# Mutating a minibinder against a lachrymatory-factor synthase-like protein

The target was a lachrymatory-factor synthase-like protein from Cryptomeria japonica.

Target sequence: MDDQKKWHGCVKKSTKSSAHSIWKLSADFINVQKYAAHLIACEHVEGEINAVRCVRLCRGPELWAKEKLVAIDPLNYSYTYQVIDCNFGIEGYTATFNVHNPGDGDGEGNIEWRFEVDANKSCAEEELVMLISSKLEQMIHGLDEIATIHEP

Starting binder: MDPFEVFRESWRRLQRIQEREGRVPFEVALEAIERLVEAAPPGEGAARRVLFMASMFLGMHSPAAVRENEGRIRAVLRRLRERA

A model of the two together, with the target as the first chain:
């Protein structure tokens, strides 16, 4: 059906911090508020902490989302999660985070953050993709800022 | 004015401040949120979209500032429901 069409996006950014340092922060699934400044709380609500099927409740002042960890690969610094419930009207959101050391370039780590989301009648594809991409860019900024503070 | 255009303009401006200074001053971020709320048309769908856009500006300053000013942020965002 046309309503089940998926829209896709990908954010790629270099970081000042190493891929390992970025991974240590991002893999701590239930503590996303440490680098996502729009959140005032993150609570573990289901599953084994930071393992597959872990559910986190992320809350801001008026926004919330429940997010489920559906895959994690610590050897390749990658995890996949889904928004399973939220109050801001997106459906079918799945995202995969990855960080690696490319060996080249100006930064230490290279983040690739890919997502898909159900097409939405209330907005254009480009608008929703830009909004989600902008959110992920903010989170990358926060990750790199926090990881840099903790790196000698 | 279209809320997405308000968002896009404010986002670019605040992103430059963030790149230059590391963080956007809270009052500047709150002002951007207020402009976005004022641009919102009536309706719950529009309110949800604007709420999502507004959350982007919250991420451009420290978590401490968001927590310290939670009441002010909620007051501005709740105007979306009153105008919906």
């Amino acid at each position: 059906m046309d309503d089940q069409k998926k829209w896709h996006g990908c954010v790629k950014k270099s970081t000042k911090s190493s891929a390992h340092s970025i991974w240590k922060l991002s893999a701590d699934f239930i503590n996303v508020q440490k680098y996502a400044a729009h959140l005032i709380a993150c609570e573990h609500v289901e599953g084994e902490i930071n393992a597959v099927r872990c559910v986190r409740l992320c809350r801001g002042p008026e926004l919330w989302a429940k997010e489920k960890l559906v895959a994690i690969d610590p050897l390749n610094y990658s995890y996949t999660y889904q928004v399973i419930d939220c109050n801001f009207g997106i459906e079918g959101y799945t995202a995969t985070f990855n960080v690696h050391n490319p060996g080249d370039g100006d930064g230490e780590g290279n983040i690739e953050w890919r997502f898909e989301v159900d097409a939405n009648k209330s907005c254009a594809e480009e608008e929703l993709v830009m909004l989600i991409s902008s959110k992920l860019e903010q989170m990358i900024h926060g990750l790199d800022e926090i990881a840099t503070i903790h790196e000698p | 004015m279209d809320p997405f255009e308000v968002f896009r303009e404010s986002w670019r401006r605040l992103q430059r401040i963030q790149e230059r200074e590391g963080r956007v001053p809270f009052e500047v971020a709150l002002e951007a949120i207020e402009r976005l709320v004022e641009a919102a048309p009536p309706g719950e769908g529009a309110a949800r979209r604007v709420l999502f856009m507004a959350s982007m500006f919250l991420g451009m300053h420290s978590p401490a500032a968001v927590r310290e000013n939670e009441g002010r942020i909620r007051a501005v965002l709740r105007r979306l429901r009153e105008r919906a």

None of these binders was made or tested; every structure and binding effect was computed.

## Step 1: F4->Q and R49->E

Together, F4->Q and R49->E likely disfavored complex formation. In helix 1, F4 had rested against target E127, M130 and L131; glutamine traded this for a hydrogen bond to target S122's backbone. In helix 3, R49 had bonded to that backbone, whereas glutamate found no steady partner. Either loss could have mattered, and the starting design remained the incumbent.

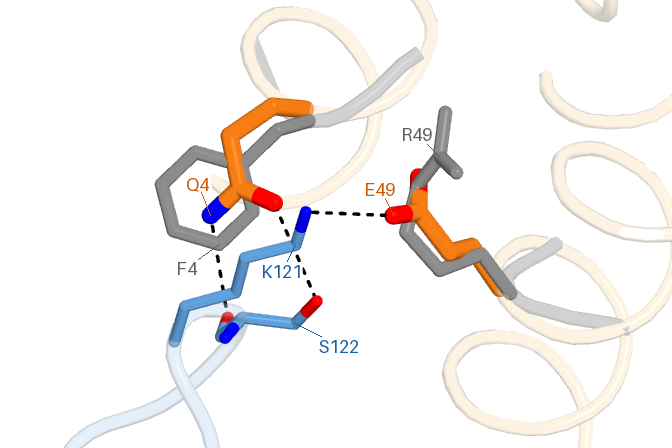
F4->Q and R49->E near target K121 and S122, with the old binder overlaid on the new pose (old side chains gray, new orange, target blue). Only one of the repeated predictions is pictured each time, with dashes for its possible hydrogen bonds; only those that persist from model to model count as bonds in the text.

## Step 2: L77->P

For the L77->P variant, we'd expect binding on par with the incumbent's. Proline often disrupts helices, but here in helix 4 it touched target E62 as leucine had. The mutation was not kept.

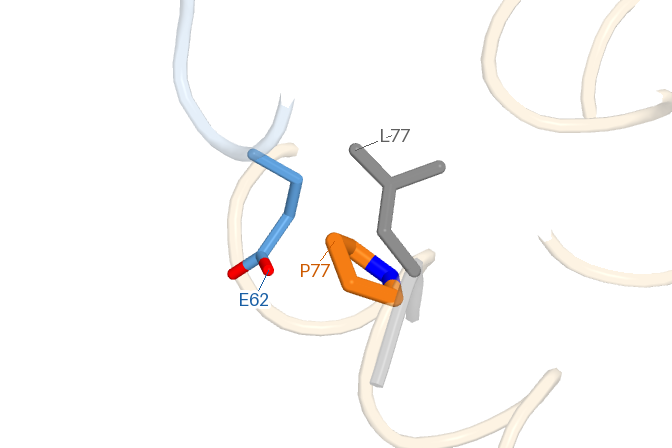
L77->P beside target E62.

## Step 3: M53->W and R74->Y

Seemingly, the M53->W and R74->Y variant's predicted affinity was lower than the incumbent's. M53 had touched target L131, while R74 had hydrogen-bonded to target P61's backbone and formed a salt bridge with E62. The variant could not be placed reliably, so added bulk and lost charge were only possible causes. Both mutations were dropped.

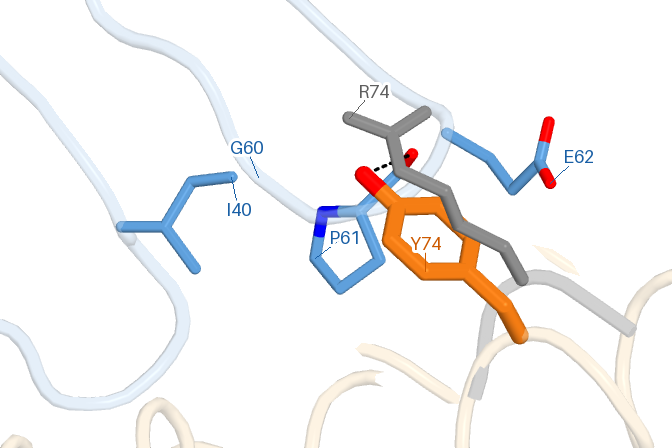
R74->Y with target I40, G60, P61 and E62.

## Step 4: W11->Y

According to the prediction, W11->Y made the binder far better at holding the target. Tryptophan in helix 1 had lain against target S134 and Q138. Tyrosine preserved that contact and added hydrogen bonds to E137, Q138 and the S134 backbone. A ring tipped with a hydroxyl apparently suited this polar stretch of target helix. This variant became the incumbent.

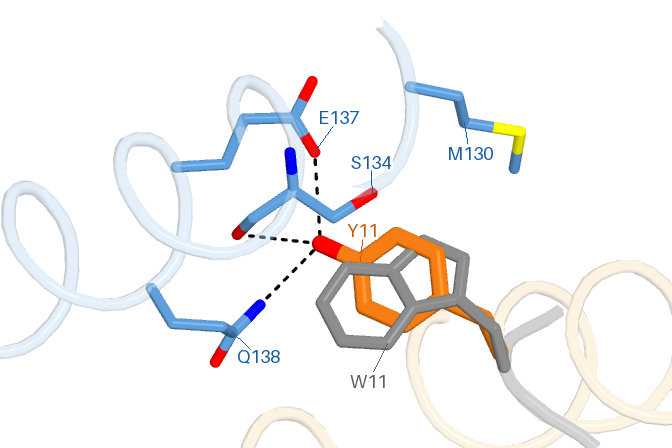
W11->Y with target M130, S134, E137 and Q138.

## Step 5: Q18->N and F52->D

My guess is that Q18->N with F52->D greatly weakened binding. Q18 had hydrogen-bonded to target Q138 and touched H141; F52, in helix 3, had nestled among target L128, L131, I132 and K135. No dependable arrangement emerged for the variant. Putting a charge into that largely hydrophobic patch was plausibly costly, though shortening Q18 may have contributed. Neither was kept.

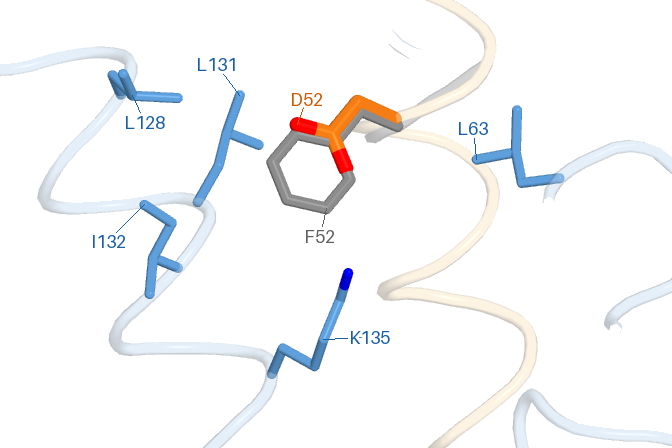
F52->D with target L63, L128, L131, I132 and K135.

## Step 6: M60->N

Versus the incumbent, M60->N was predicted to bind worse. Methionine, at the end of helix 3, had leaned on target Q138; the shorter, polar asparagine made no lasting contact. Binder M56 gained a backbone hydrogen bond to Q138, but Y11 and Q18 lost their bonds to it, suggesting that position 60 supported its neighbors. M60 stayed.

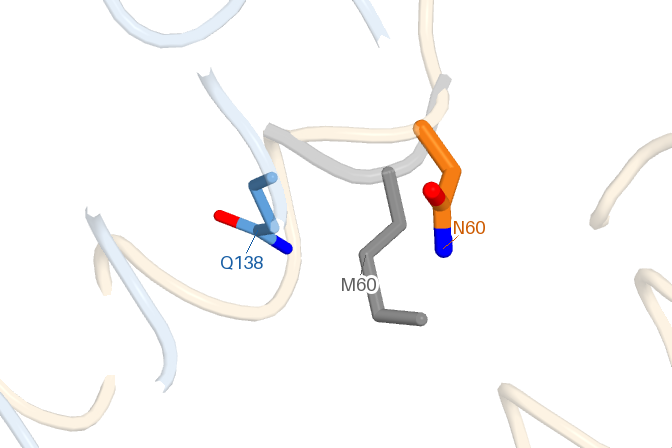
M60->N near target Q138.

## Step 7: S55->A

S55->A likely left complex formation essentially unaffected. Serine in helix 3 had hydrogen-bonded to target K135, while alanine touched target H38 instead. The hydroxyl therefore seemed dispensable, and the incumbent stood.

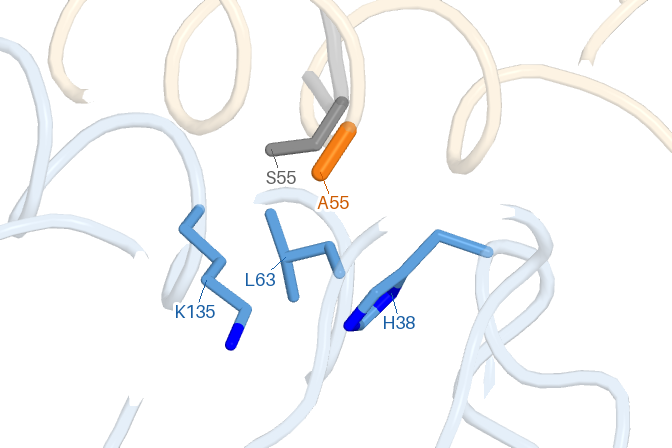
S55->A with target H38, L63 and K135.

## Step 8: F7->P and E70->T

With F7->P and E70->T, we'd expect binding far weaker than the incumbent's. F7 had covered target M130 and L131, a contact proline lost. In helix 4, E70 had touched target P61, whereas threonine only grazed I40. Removing a ring and straining helix 1 was a plausible cause, but neither mutation was tried alone. Both were discarded.

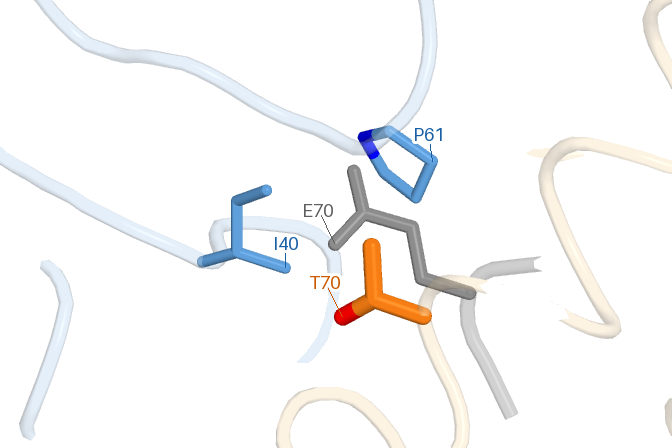
E70->T near target I40 and P61.

## Step 9: Y11->A and E70->A

The Y11->A and E70->A variant's computed affinity seemed far lower than the incumbent's. Alanine at 11 lost tyrosine's contacts with target S134, E137 and Q138, while alanine at 70 scarcely reached target P61. Step 4 pointed toward the lost tyrosine, although E70 could have shared responsibility. The incumbent stood.

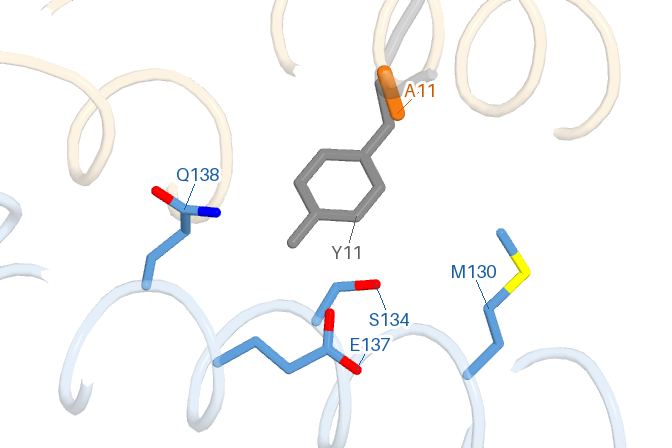
Y11->A with target M130, S134, E137 and Q138.

## Step 10: M60->Y

In the prediction, M60->Y made the binder far worse at holding the target. Tyrosine only brushed target Q138, where methionine had made firm contact, and binder Y11 and Q18 again lost their hydrogen bonds to Q138. As with asparagine, a polar group here may have unsettled that network. Methionine was retained.

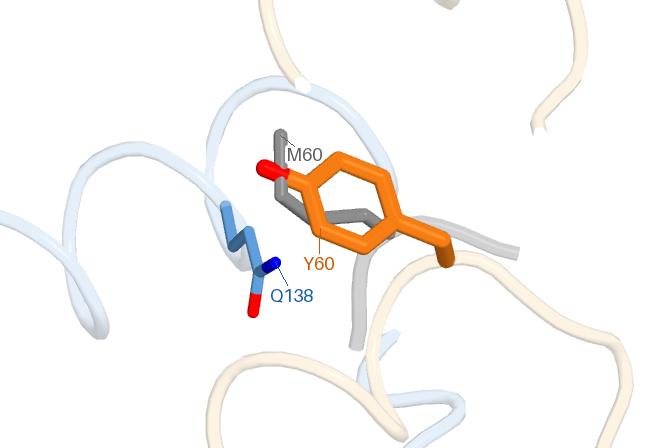
M60->Y near target Q138.

## Step 11: L58->Q

My guess is that L58->Q left binding about unchanged. Leucine in helix 3 had touched target H38 and P61; glutamine kept only P61. The position apparently tolerated a polar side chain of similar size, but the mutation was not adopted.

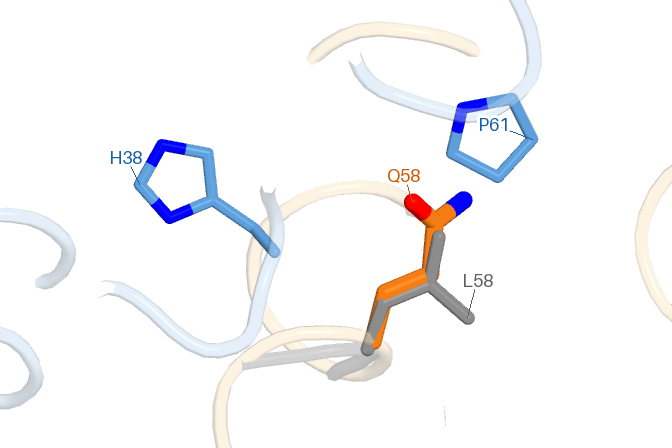
L58->Q with target H38 and P61.

## Step 12: F4->Y

Against the incumbent, F4->Y was modelled as binding worse. Both rings lay against target E127 and M130, though binder R49 lost contact with target S122 and C123. The contacts did not clearly explain the penalty for an added hydroxyl. F4 stayed.

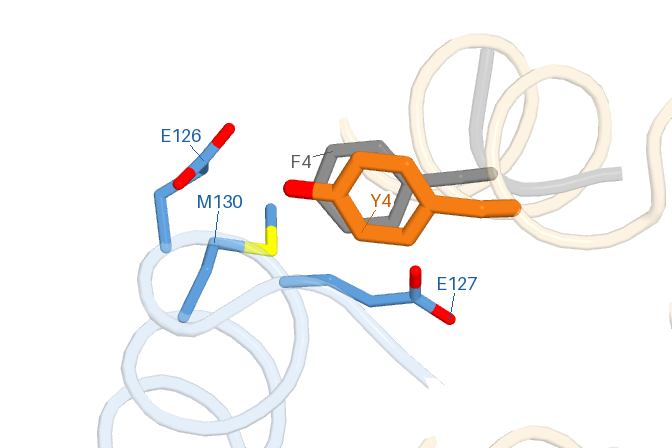
F4->Y with target E126, E127 and M130.

## Step 13: R81->A

R81->A likely made little difference to complex formation, and was not kept. It removed a salt bridge between the end of helix 4 and target E62. Binder R74 and R78 also lay near that glutamate, which perhaps made R81 redundant.

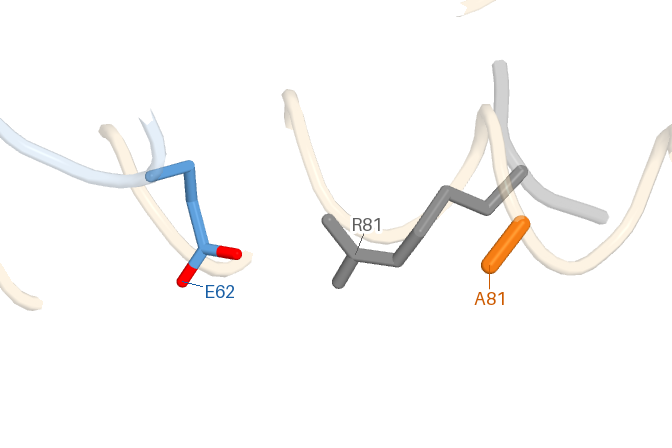
R81->A near target E62.

## Step 14: G59->L and P63->K

For G59->L with P63->K, we'd expect binding stronger than the incumbent's. Glycine in helix 3 had hardly reached the target; leucine fitted among target A36, H38, K135, Q138 and M139, apparently filling an empty space. In helix 4, lysine kept proline's contact with target A37 and added a hydrogen bond to Q33's backbone. Their contributions could not be separated, and both entered the incumbent.

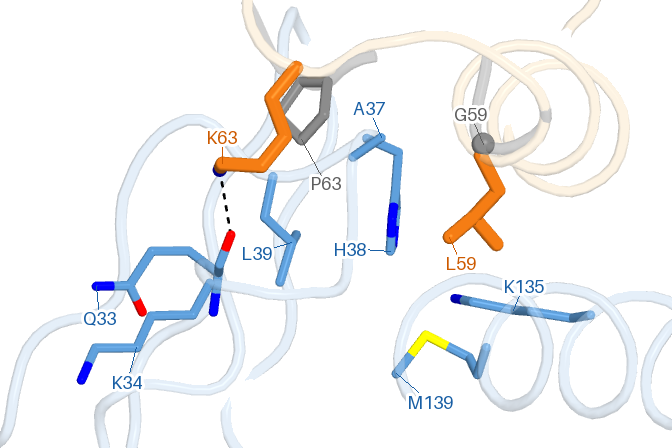
G59->L and P63->K with target Q33, K34, A37, H38, L39, K135 and M139.

## Step 15: H61->Q

Seemingly, the H61->Q variant's predicted affinity was higher than the incumbent's. Histidine and glutamine alike only skimmed target A37 from the loop after helix 3, so the contacts left the gain unexplained. Q61 was carried forward.

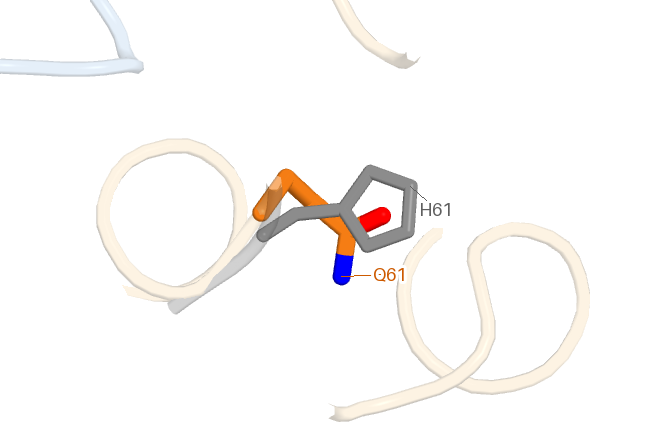
H61->Q, with no target residue close enough to draw.

## Step 16: M56->I and M60->F

According to the prediction, M56->I with M60->F made the binder better at holding the target. Isoleucine in helix 3 retained target S134 and K135 while exchanging Q138 for hydrophobic L131. Phenylalanine maintained methionine's contact with Q138, and binder Y11 regained hydrogen bonds to target E137 and the S134 backbone, which had lapsed in the incumbent.

Unlike tyrosine in step 10, phenylalanine kept position 60 nonpolar, although the surrounding mutations also differed. Neither change could be credited alone, and both were kept.

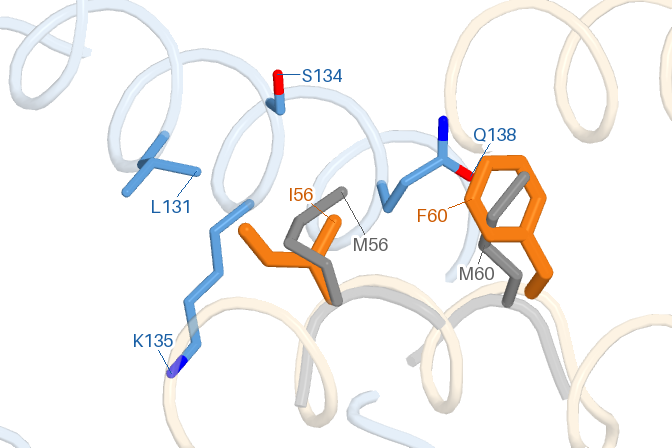
M56->I and M60->F with target L131, S134, K135 and Q138.

## Step 17: F7->Y and F60->R

My guess is that F7->Y with F60->R weakened binding. Tyrosine at 7 kept target L131 but lost S134. Arginine still touched target Q138, yet binder Y11 and Q18 lost hydrogen bonds to the target. This echoed the earlier polar replacements at 60, though F7->Y may have contributed. Both were rejected.

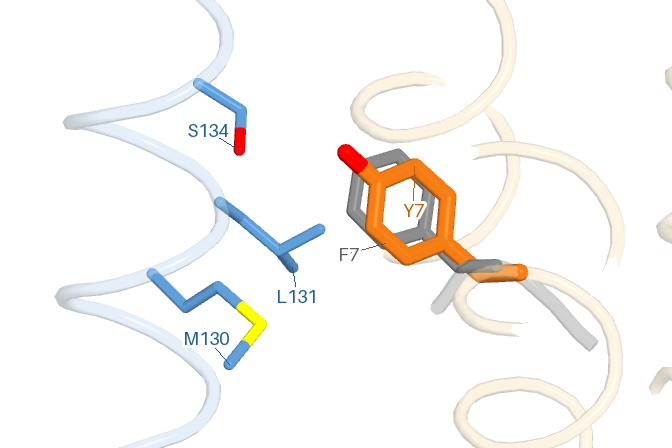
F7->Y with target M130, L131 and S134.

## Step 18: L58->W

Versus the incumbent, L58->W was predicted to bind worse. Tryptophan touched target H38 as leucine had, but binder R48 lost target F88 and G89. Since glutamine had been tolerated, bulk was the likelier problem, perhaps shifting helix 3. L58 stayed.

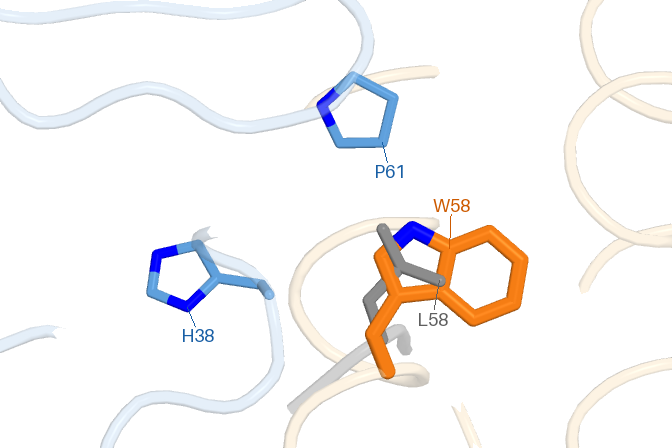
L58->W with target H38 and P61.

## The final design

The best design was the incumbent from step 16, carrying W11->Y, M56->I, G59->L, M60->F, H61->Q and P63->K. It was predicted to bind far better than the start, with a confidently modelled interface.

Final binder: MDPFEVFRESYRRLQRIQEREGRVPFEVALEAIERLVEAAPPGEGAARRVLFMASIFLLFQSKAAVRENEGRIRAVLRRLRERA

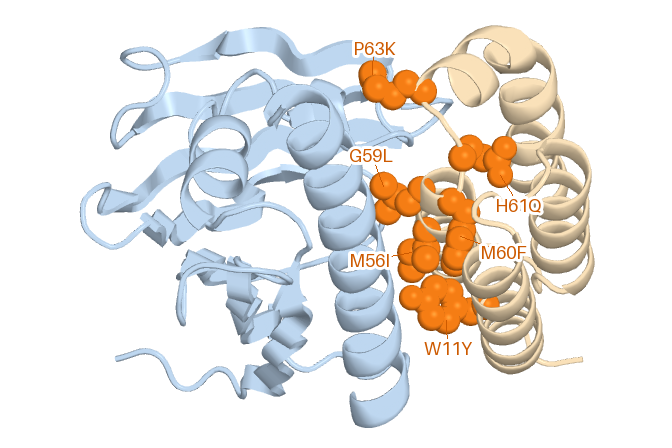
The final complex, with the target pale blue, the binder pale orange and the mutated side chains as orange spheres.

## What the target wants

The predictions favored nonpolar side chains along the target helix around M130, L131, I132 and K135, supplied by binder F4, F7, F52, M53 and I56. Farther along, they favored tyrosine at 11, hydrogen-bonding to target S134, E137 and Q138, with a nonpolar methionine or phenylalanine at 60. Leucine at 59 and lysine at 63 were favored as a pair, and glutamine at 61 for unclear reasons. Binder R74 and R78 supplied positive charge opposite target E62, while positions 55, 77 and 81 tolerated the replacements tried.

The predictions disfavored polar side chains at 60, tyrosine at 4 and tryptophan at 58. On the less certain evidence of paired mutations, they also argued against charge at 52, proline at 7 and alanine at 11.